# Editing a minibinder against a NadR/Ttd14 AAA domain-containing protein

The target was a NadR/Ttd14 AAA domain-containing protein, or possibly one domain of it.

Target sequence: MKVINLCAGPGAGKSTTAAGLFNIMKLKGFNCELVTEFAKDLTWEGRMNTLSNQLYILAKQEARLARLEGKVDYVVTDSPLLLGLVYVNERFRKAWFHNAVRGAFDLYDNVLFLLERTKPYQPVGRNQTAQEAVLLDHFIADMLKAEGHPFTRIVADESASRTIYQHVFGEPAE

Starting binder sequence: SARRRKNAATLSRAVDIAEEIFDLKPSVVAQLKKKARQGSLDDVLDVIEANGLPDFIYQFVLNYFVAVSQ

Predicted complex (target, then binder):
Amino acid sequence: MKVINLCAGPGAGKSTTAAGLFNIMKLKGFNCELVTEFAKDLTWEGRMNTLSNQLYILAKQEARLARLEGKVDYVVTDSPLLLGLVYVNERFRKAWFHNAVRGAFDLYDNVLFLLERTKPYQPVGRNQTAQEAVLLDHFIADMLKAEGHPFTRIVADESASRTIYQHVFGEPAE
Amino acid sequence: SARRRKNAATLSRAVDIAEEIFDLKPSVVAQLKKKARQGSLDDVLDVIEANGLPDFIYQFVLNYFVAVSQ
């Protein structure tokens, strides 16, 4: 099972790009699944105490991959397990947890893409959020380099899903 | 030592990212860079707290150092 991972900071378009790639692959008859972010479910439910339990979140996110192993050929995800190295609170900022994140990620045959924002976006009343998002883009890029994983940079525009498809399969999406 | 130099490089990179993104005061940047060149995570974090910088910057420096310093 090959896992196609889309890495990006918040608001960079990774869920839209993941959905677009999944749509292309389903229409072409691939045996594939879309794996979304478990932590976002908790956010929508207002379960903020549970969001602090990063071991639980890692386990739930990994289980979304494990249940598909041996059943599908491809997974498209906007929630790479490896991003668990970026958003770590004090309780889990330990070597054993970082190694658990790495170990869980390494269970799968991964392809990594880093989505790059097309232009700086600064909505009214969100400039500080936009600054945090850009800072996290730098962090994610530097983390991927430090981990030694090969990754491909993709411009996060309307063609991103087609570009990723062409990179993975060596043929145009259309 | 090689470890101290690697830690200093990692901390200096984290400070450079924070400076670029958050438009920090030059006096604060000078303090952060000085401590980063010494390779001391705790001293960099102390400067962040002492100058009342956002907690997001504190958590970023700490998480970046742990994740990137190998």
């Amino acid at each position: 099972m090959k896992v196609i991972n889309l890495c990006a900071g918040p608001g960079a378009g990774k869920s839209t790009t993941a959905a677009g790639l999944f749509n292309i692959m389903k229409l072409k008859g691939f045996n594939c699944e879309l794996v979304t972010e478990f932590a976002k479910d908790l956010t929508w439910e207002g379960r903020m105490n549970t969001l602090s339990n990063q071991l639980y979140i890692l386990a739930k996110q990994e289980a979304r991959l494990a249940r598909l192993e041996g059943k599908v050929d491809y997974v498209v995800t906007d929630s790479p397990l490896l991003l668990g190295l970026v958003y770590v609170n004090e309780r889990f900022r330990k070597a054993w947890f970082h190694n658990a994140v790495r170990g869980a990620f390494d269970l799968y045959d991964n392809v990594l893409f880093l989505l790059e924002r097309t232009k700086p976006y600064q909505p009214v009343g969100r400039n500080q959020t936009a600054q945090e998002a850009v800072l996290l883009d730098h962090f994610i890029a530097d983390m991927l380099k430090a981990e030694g994983h090969p990754f491909t940079r993709i411009v996060a525009d309307e063609s991103a899903s087609r570009t990723i498809y062409q990179h993975v399969f060596g043929e145009p999406a259309e | 030592s090689a470890r101290r130099r690697k830690n200093a490089a990692t901390l200096s990179r984290a400070v450079d990212i924070a400076e670029e993104i958050f438009d920090l005061k030059p006096s604060v940047v000078a303090q952060l860079k000085k401590k980063a060149r010494q390779g001391s995570l705790d001293d960099v974090l102390d400067v962040i707290e002492a100058n009342g910088l956002p907690d997001f910057i504190y958590q970023f420096v700490l998480n970046y150092f742990v994740a990137v310093s190998q």

All structures and binding outcomes described here were computed rather than measured.

## 1. F56→H and F60→I

Versus the starting design, the mutant carrying F56→H and F60→I was predicted to bind far worse. In the binder's helix 4, F56 had rested against target E132, L135 and L136, and F60 against target L135 and F139. The mutant could not be placed reliably, so its contacts were unknown. Lost hydrophobic coverage may have mattered, but neither edit could be blamed alone. The start remained the incumbent, the best design so far.

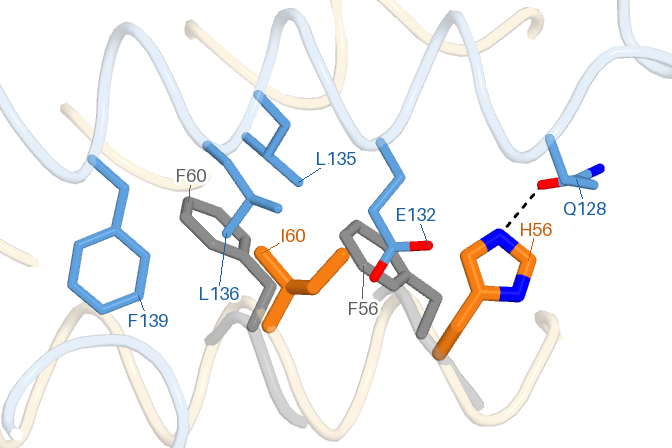
F56→H and F60→I near target E132, L135, L136 and F139, with old side chains in gray, new ones in orange and target residues in blue. Each close-up shows one of several predicted models, with close polar atoms joined by dashes; the text goes by what most predictions agree on, which may be fewer bonds.

## 2. N63→G

The model indicated that N63→G weakened the interface. From helix 4, binder N63 had hydrogen-bonded to target R93 and the backbone of target V88 while lying against F139. Glycine only grazed target R93 and F139, and binder I17 lost touch with target L135. The amide probably served as an anchor on the target's loop.

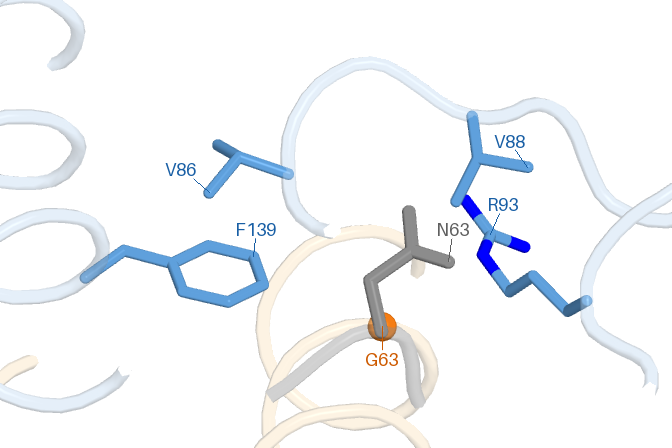
N63→G beside target V88, R93 and F139.

## 3. I17→A

Once I17→A was introduced, the design became a weaker binder in the prediction. Binder I17, in helix 1, had covered target L135 and H138, whereas alanine reached only H138. A methyl group was apparently too short to bury the target's leucine.

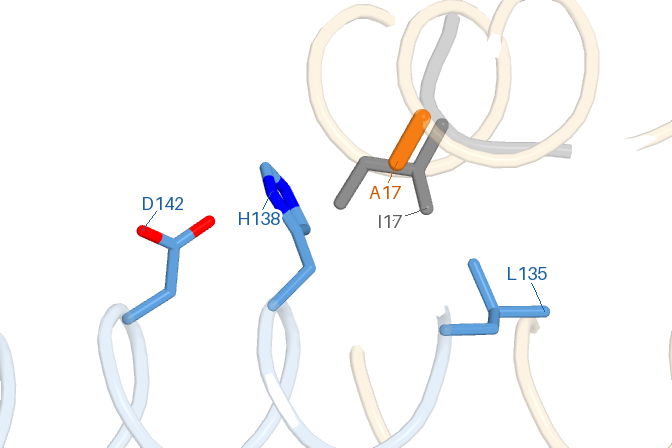
I17→A beside target L135, H138 and D142.

## 4. V68→M

The computed effect of V68→M on binding was an improvement. Near the end of binder helix 4, valine had touched target D142 and A146. Methionine kept these neighbors and extended to target F139 and M143, suggesting that its longer, flexible chain filled hydrophobic space beyond valine's reach. This mutant became the incumbent.

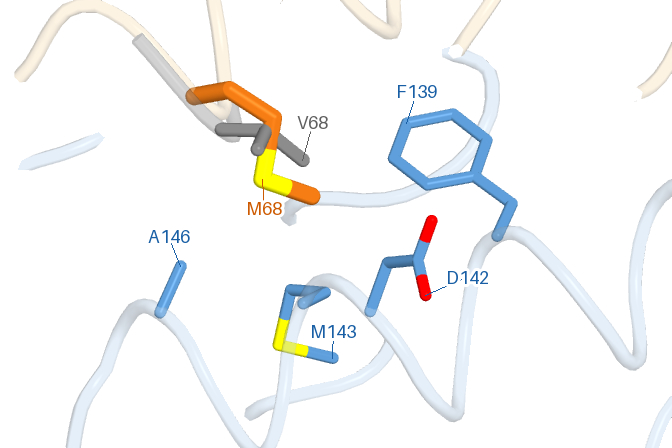
V68→M among target F139, D142, M143 and A146.

## 5. A67→Q

The A67→Q mutant was expected to bind on par with the incumbent. Binder A67, in helix 4, had met only target F139. Glutamine added contact with target L85 and a hydrogen bond to target E147, but the cost of stripping water from its amide may have offset those gains. The edit was not kept.

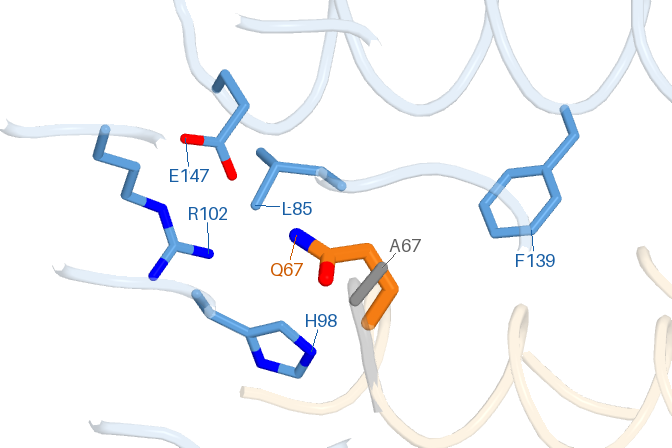
A67→Q near target L85, F139 and E147.

## 6. Q59→L and F60→V

For predicted binding, Q59→L with F60→V was strongly detrimental. In binder helix 4, position 59 exchanged a hydrogen bond to target R93 for contact with target Y87. Binder V60 still met target L135 and F139, though valine offers much less surface than phenylalanine. The missing bond, the smaller side chain or both could have been responsible.

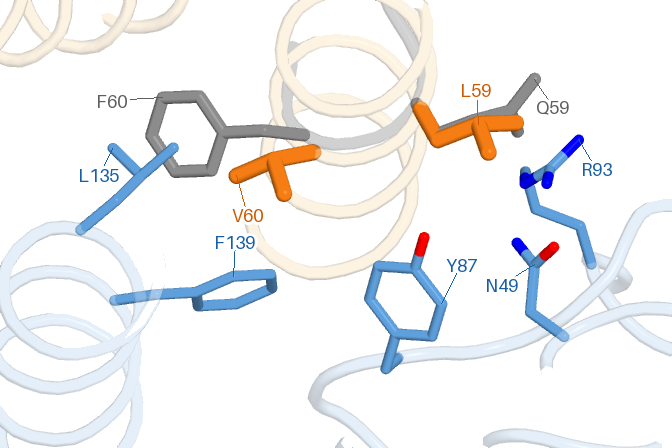
Q59→L and F60→V near target Y87, R93, L135 and F139.

## 7. D55→T and N63→Q

Versus the incumbent, the mutant with D55→T and N63→Q was predicted to bind much worse. Position 55 of binder helix 4 had no lasting target contact before or after. Binder Q63 kept the hydrogen bond to the target V88 backbone and touched target R93 and F139, but no longer bonded to R93. An extra methylene may have misplaced the amide, although an effect of T55 on the helix could not be excluded.

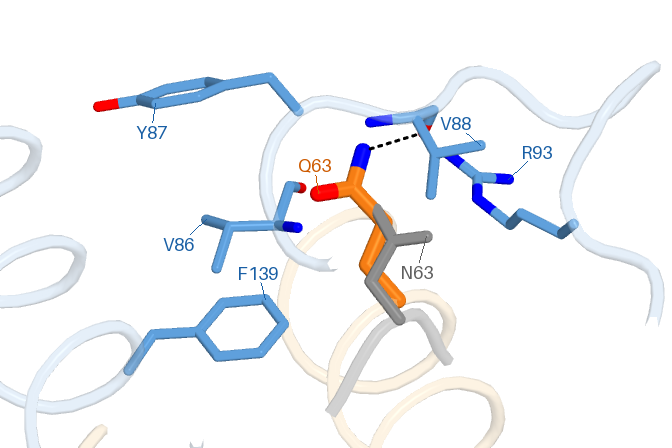
N63→Q beside target V88, R93 and F139.

## 8. F22→S and N63→M

According to the model, F22→S with N63→M greatly weakened the interface. Binder loop residue F22 had leaned on target Q131 and L135, whereas serine merely brushed Q131. Binder M63 lay against target R93 and F139 without asparagine's hydrogen bonds. Elsewhere, binder E20 gained a hydrogen bond to target H138, and binder F56 traded target L136 for Q128. Either edit could have driven the decline.

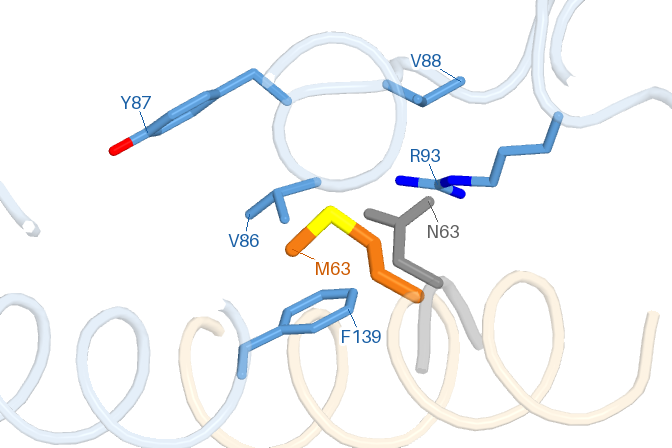
N63→M beside target V88, R93 and F139.

## 9. F56→Q

With F56→Q in place, the design was predicted to bind neither more tightly nor more weakly. The binder's ring contacts with target E132, L135 and L136 gave way to a hydrogen bond and contact with target Q128, while binder I21 lost its backbone hydrogen bond to target Q131. The new polar interaction may have compensated, so an aromatic ring seemed dispensable here. The incumbent kept F56.

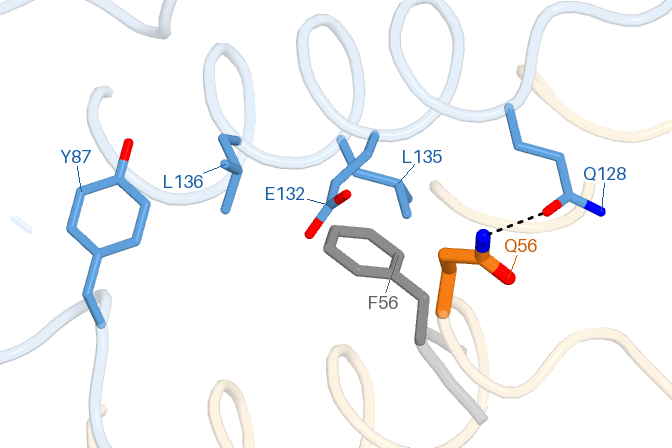
F56→Q near target Q128, E132, L135 and L136.

## 10. I21→E and F22→L

Judged against the incumbent, I21→E with F22→L improved computed binding. At the end of binder helix 1, I21 had touched target Y121, Q131, V134 and L135, with a backbone hydrogen bond to Q131. Glutamate instead formed a salt bridge and a backbone hydrogen bond with target R126, hydrogen-bonded to target H138, and lay along V134 and H138.

Binder L22 preserved the contacts with target Q131 and L135. Binder P54 now reached target Q128, binder F56 exchanged target L136 for Q128 and Q131, and binder M68 lost target M143. Charge pairing was a plausible source of the gain, but the edits were not tested separately. Both joined M68 in the new incumbent.

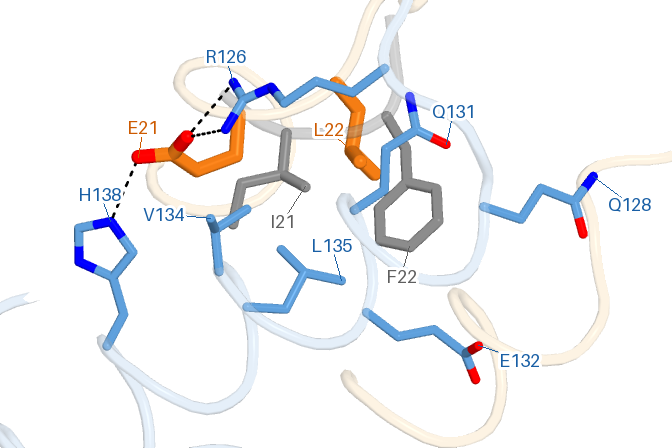
I21→E and F22→L near target R126, Q131, V134, L135 and H138.

## 11. A67→L

The A67→L mutant was expected to bind more strongly than the incumbent. Where alanine had met only target F139, leucine also reached L85, H98 and M143. Binder I17 and M68 regained target L135 and M143, respectively, and binder Q70 hydrogen-bonded to target R102. Leucine probably filled this largely nonpolar patch without the desolvation cost of glutamine. The edit was carried forward.

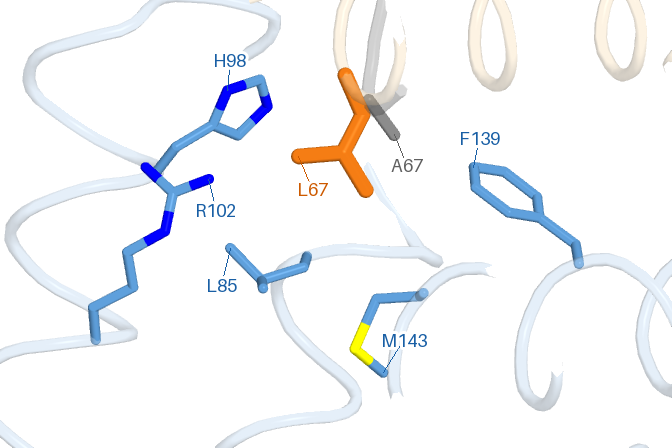
A67→L among target L85, H98, F139 and M143.

## 12. E21→D

For modelled binding, E21→D was detrimental. Aspartate kept the hydrogen bond to target H138 and touched V134 and L135, but the salt bridge to target R126 disappeared. Binder I17 also slipped off target L135. Since the charge was unchanged, the shorter reach was the likely problem.

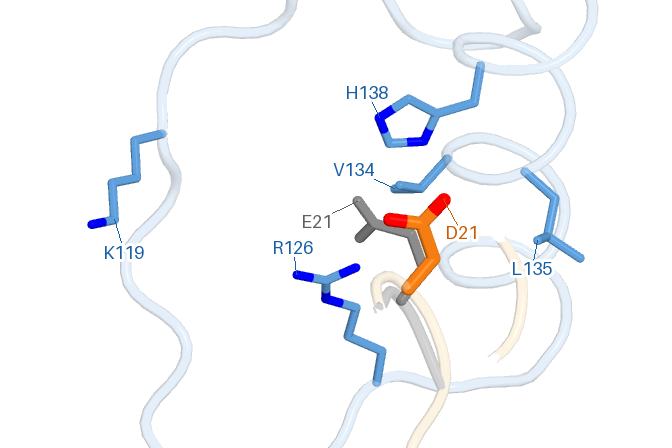
E21→D near target R126, V134, L135 and H138.

## 13. P54→Q

Compared with the incumbent, the P54→Q mutant was predicted to bind far worse. In the binder loop before helix 4, proline had sat against target Q128, whereas glutamine found no stable partner. The binder shifted on the target, its F56 losing target Q128 and Q131 and its M68 losing target M143. Proline's rigid backbone may have helped position the whole helix.

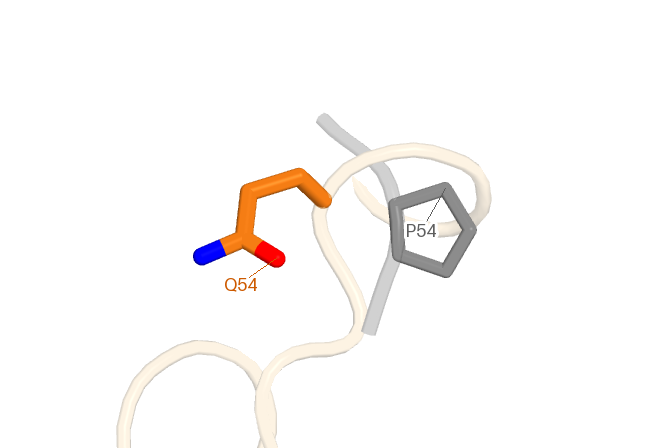
P54→Q, with the old binder superimposed on the new pose.

## 14. A18→L

In the model, A18→L left the strength of the interface about the same. Binder A18, in helix 1, had only skimmed target L135. Leucine made fuller contact, and binder E21 also reached that residue. Other binder side chains already surrounded target L135, perhaps leaving little to gain. The edit was not adopted.

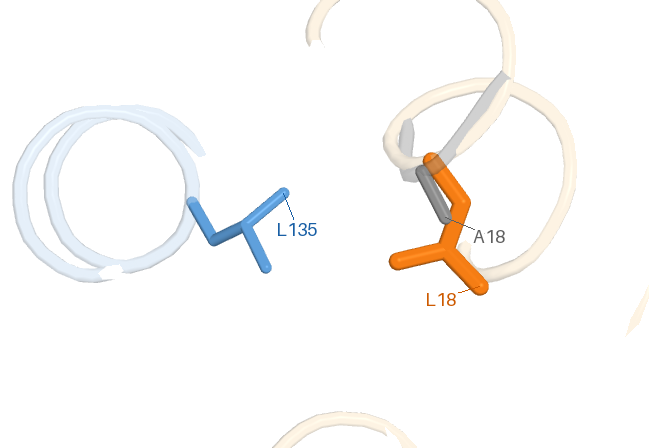
A18→L beside target L135.

## 15. E20→D

After E20→D, predicted binding was neither tighter nor weaker. Binder E20, in helix 1, had made only glancing contact with target H138, and aspartate made none that persisted. This position appeared peripheral, and the incumbent stood.

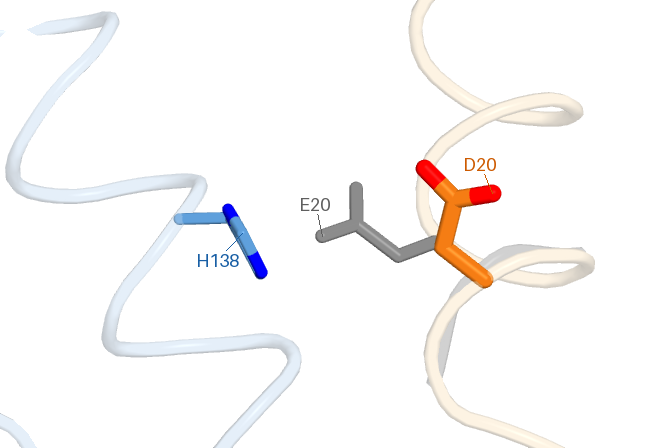
E20→D near target H138.

## 16. L67→I

The computed effect of L67→I on binding was neutral. Isoleucine retained target L85, H98 and F139 while losing M143, suggesting that nonpolar bulk mattered more than exact branching. The incumbent kept leucine.

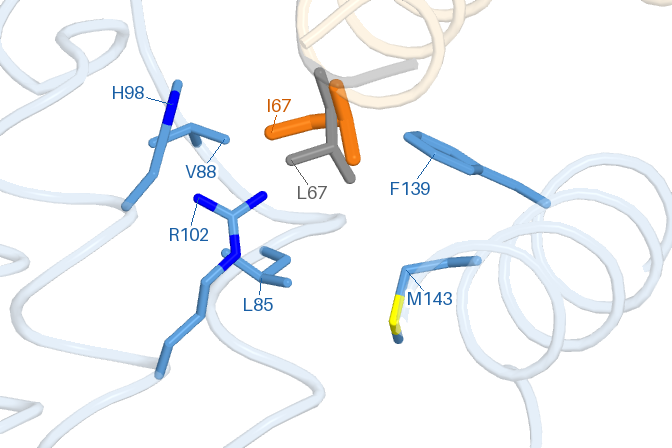
L67→I among target L85, H98, F139 and M143.

## 17. I17→R

The I17→R mutant was expected to bind far more weakly than the incumbent. Arginine stayed against target H138 and formed a salt bridge with target D142, but binder R13 lost its own bridge to that aspartate. Binder positions 17 and 22 also lost target L135. The edit apparently replaced an existing charge pair at the expense of hydrophobic contact.

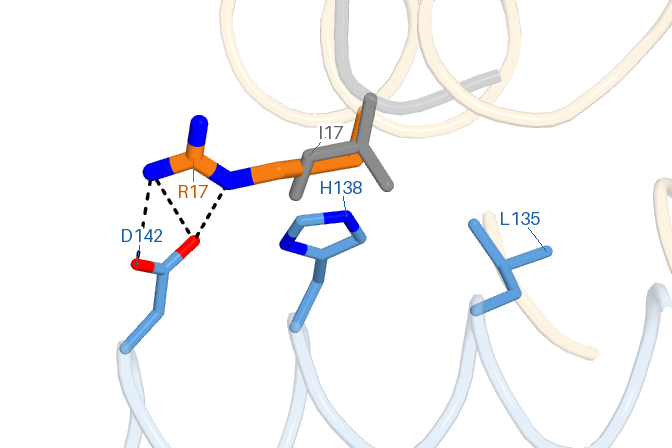
I17→R beside target L135, H138 and D142.

## 18. L62→E and N63→L

For predicted binding, L62→E with N63→L was severely detrimental. Position 62 of binder helix 4 went from resting against target R93 to forming a salt bridge with it, and binder M68 gained target F139. Binder L63 touched target R93 and F139 but lacked the hydrogen bonds to R93 and V88. That loss fitted the other results at position 63, though E62 may also have contributed.

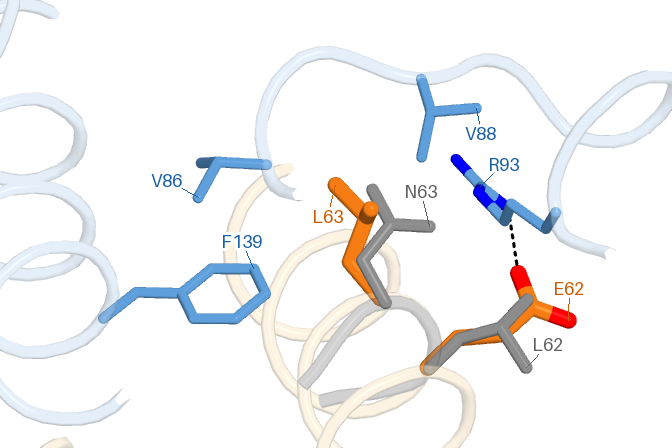
L62→E and N63→L near target V88, R93 and F139.

## The final design and what the predictions favored

The best design was mutant 11, which carried I21→E, F22→L, A67→L and V68→M. It was predicted to bind far better than the start, with a confidently modelled interface.

Final binder sequence: SARRRKNAATLSRAVDIAEEELDLKPSVVAQLKKKARQGSLDDVLDVIEANGLPDFIYQFVLNYFVLMSQ

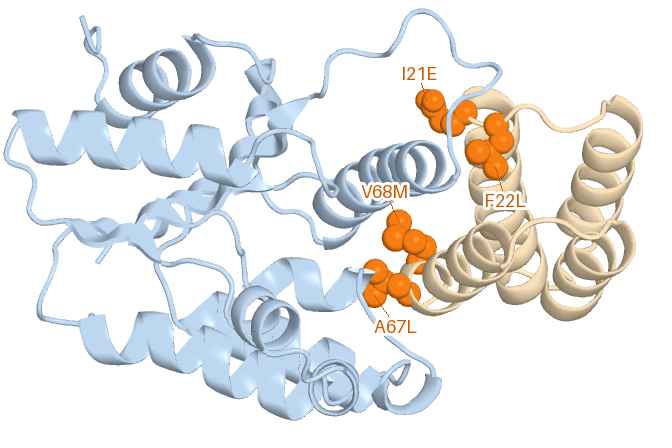
The final complex, with the target in pale blue, the binder in pale orange and side chains that differ from the start as orange spheres.

The predictions favored nonpolar coverage of the target helix bearing L135, F139 and M143. In the binder, this meant isoleucine at 17, leucine or isoleucine at 67 and methionine at 68. Binder L22 and F60 also covered this surface, although neither position was tested alone.

Around that core, the predictions favored polar groups of suitable length: binder E21 to reach target R126, and binder N63 to bond with target V88 and R93. Every mutant that replaced N63 fared worse, though only glycine was tried alone. The final binder also engaged target D142 through R13 and Y64, and target R93 through Q59, while its P54 appeared to hold the pose.

The predictions argued against shrinking binder residue 17 or making it arginine, shortening E21, and replacing P54 or N63. Binder positions 18, 20 and 56 tolerated the single edits tried, and a new salt bridge was no assurance of better predicted binding when established contacts were lost alongside it.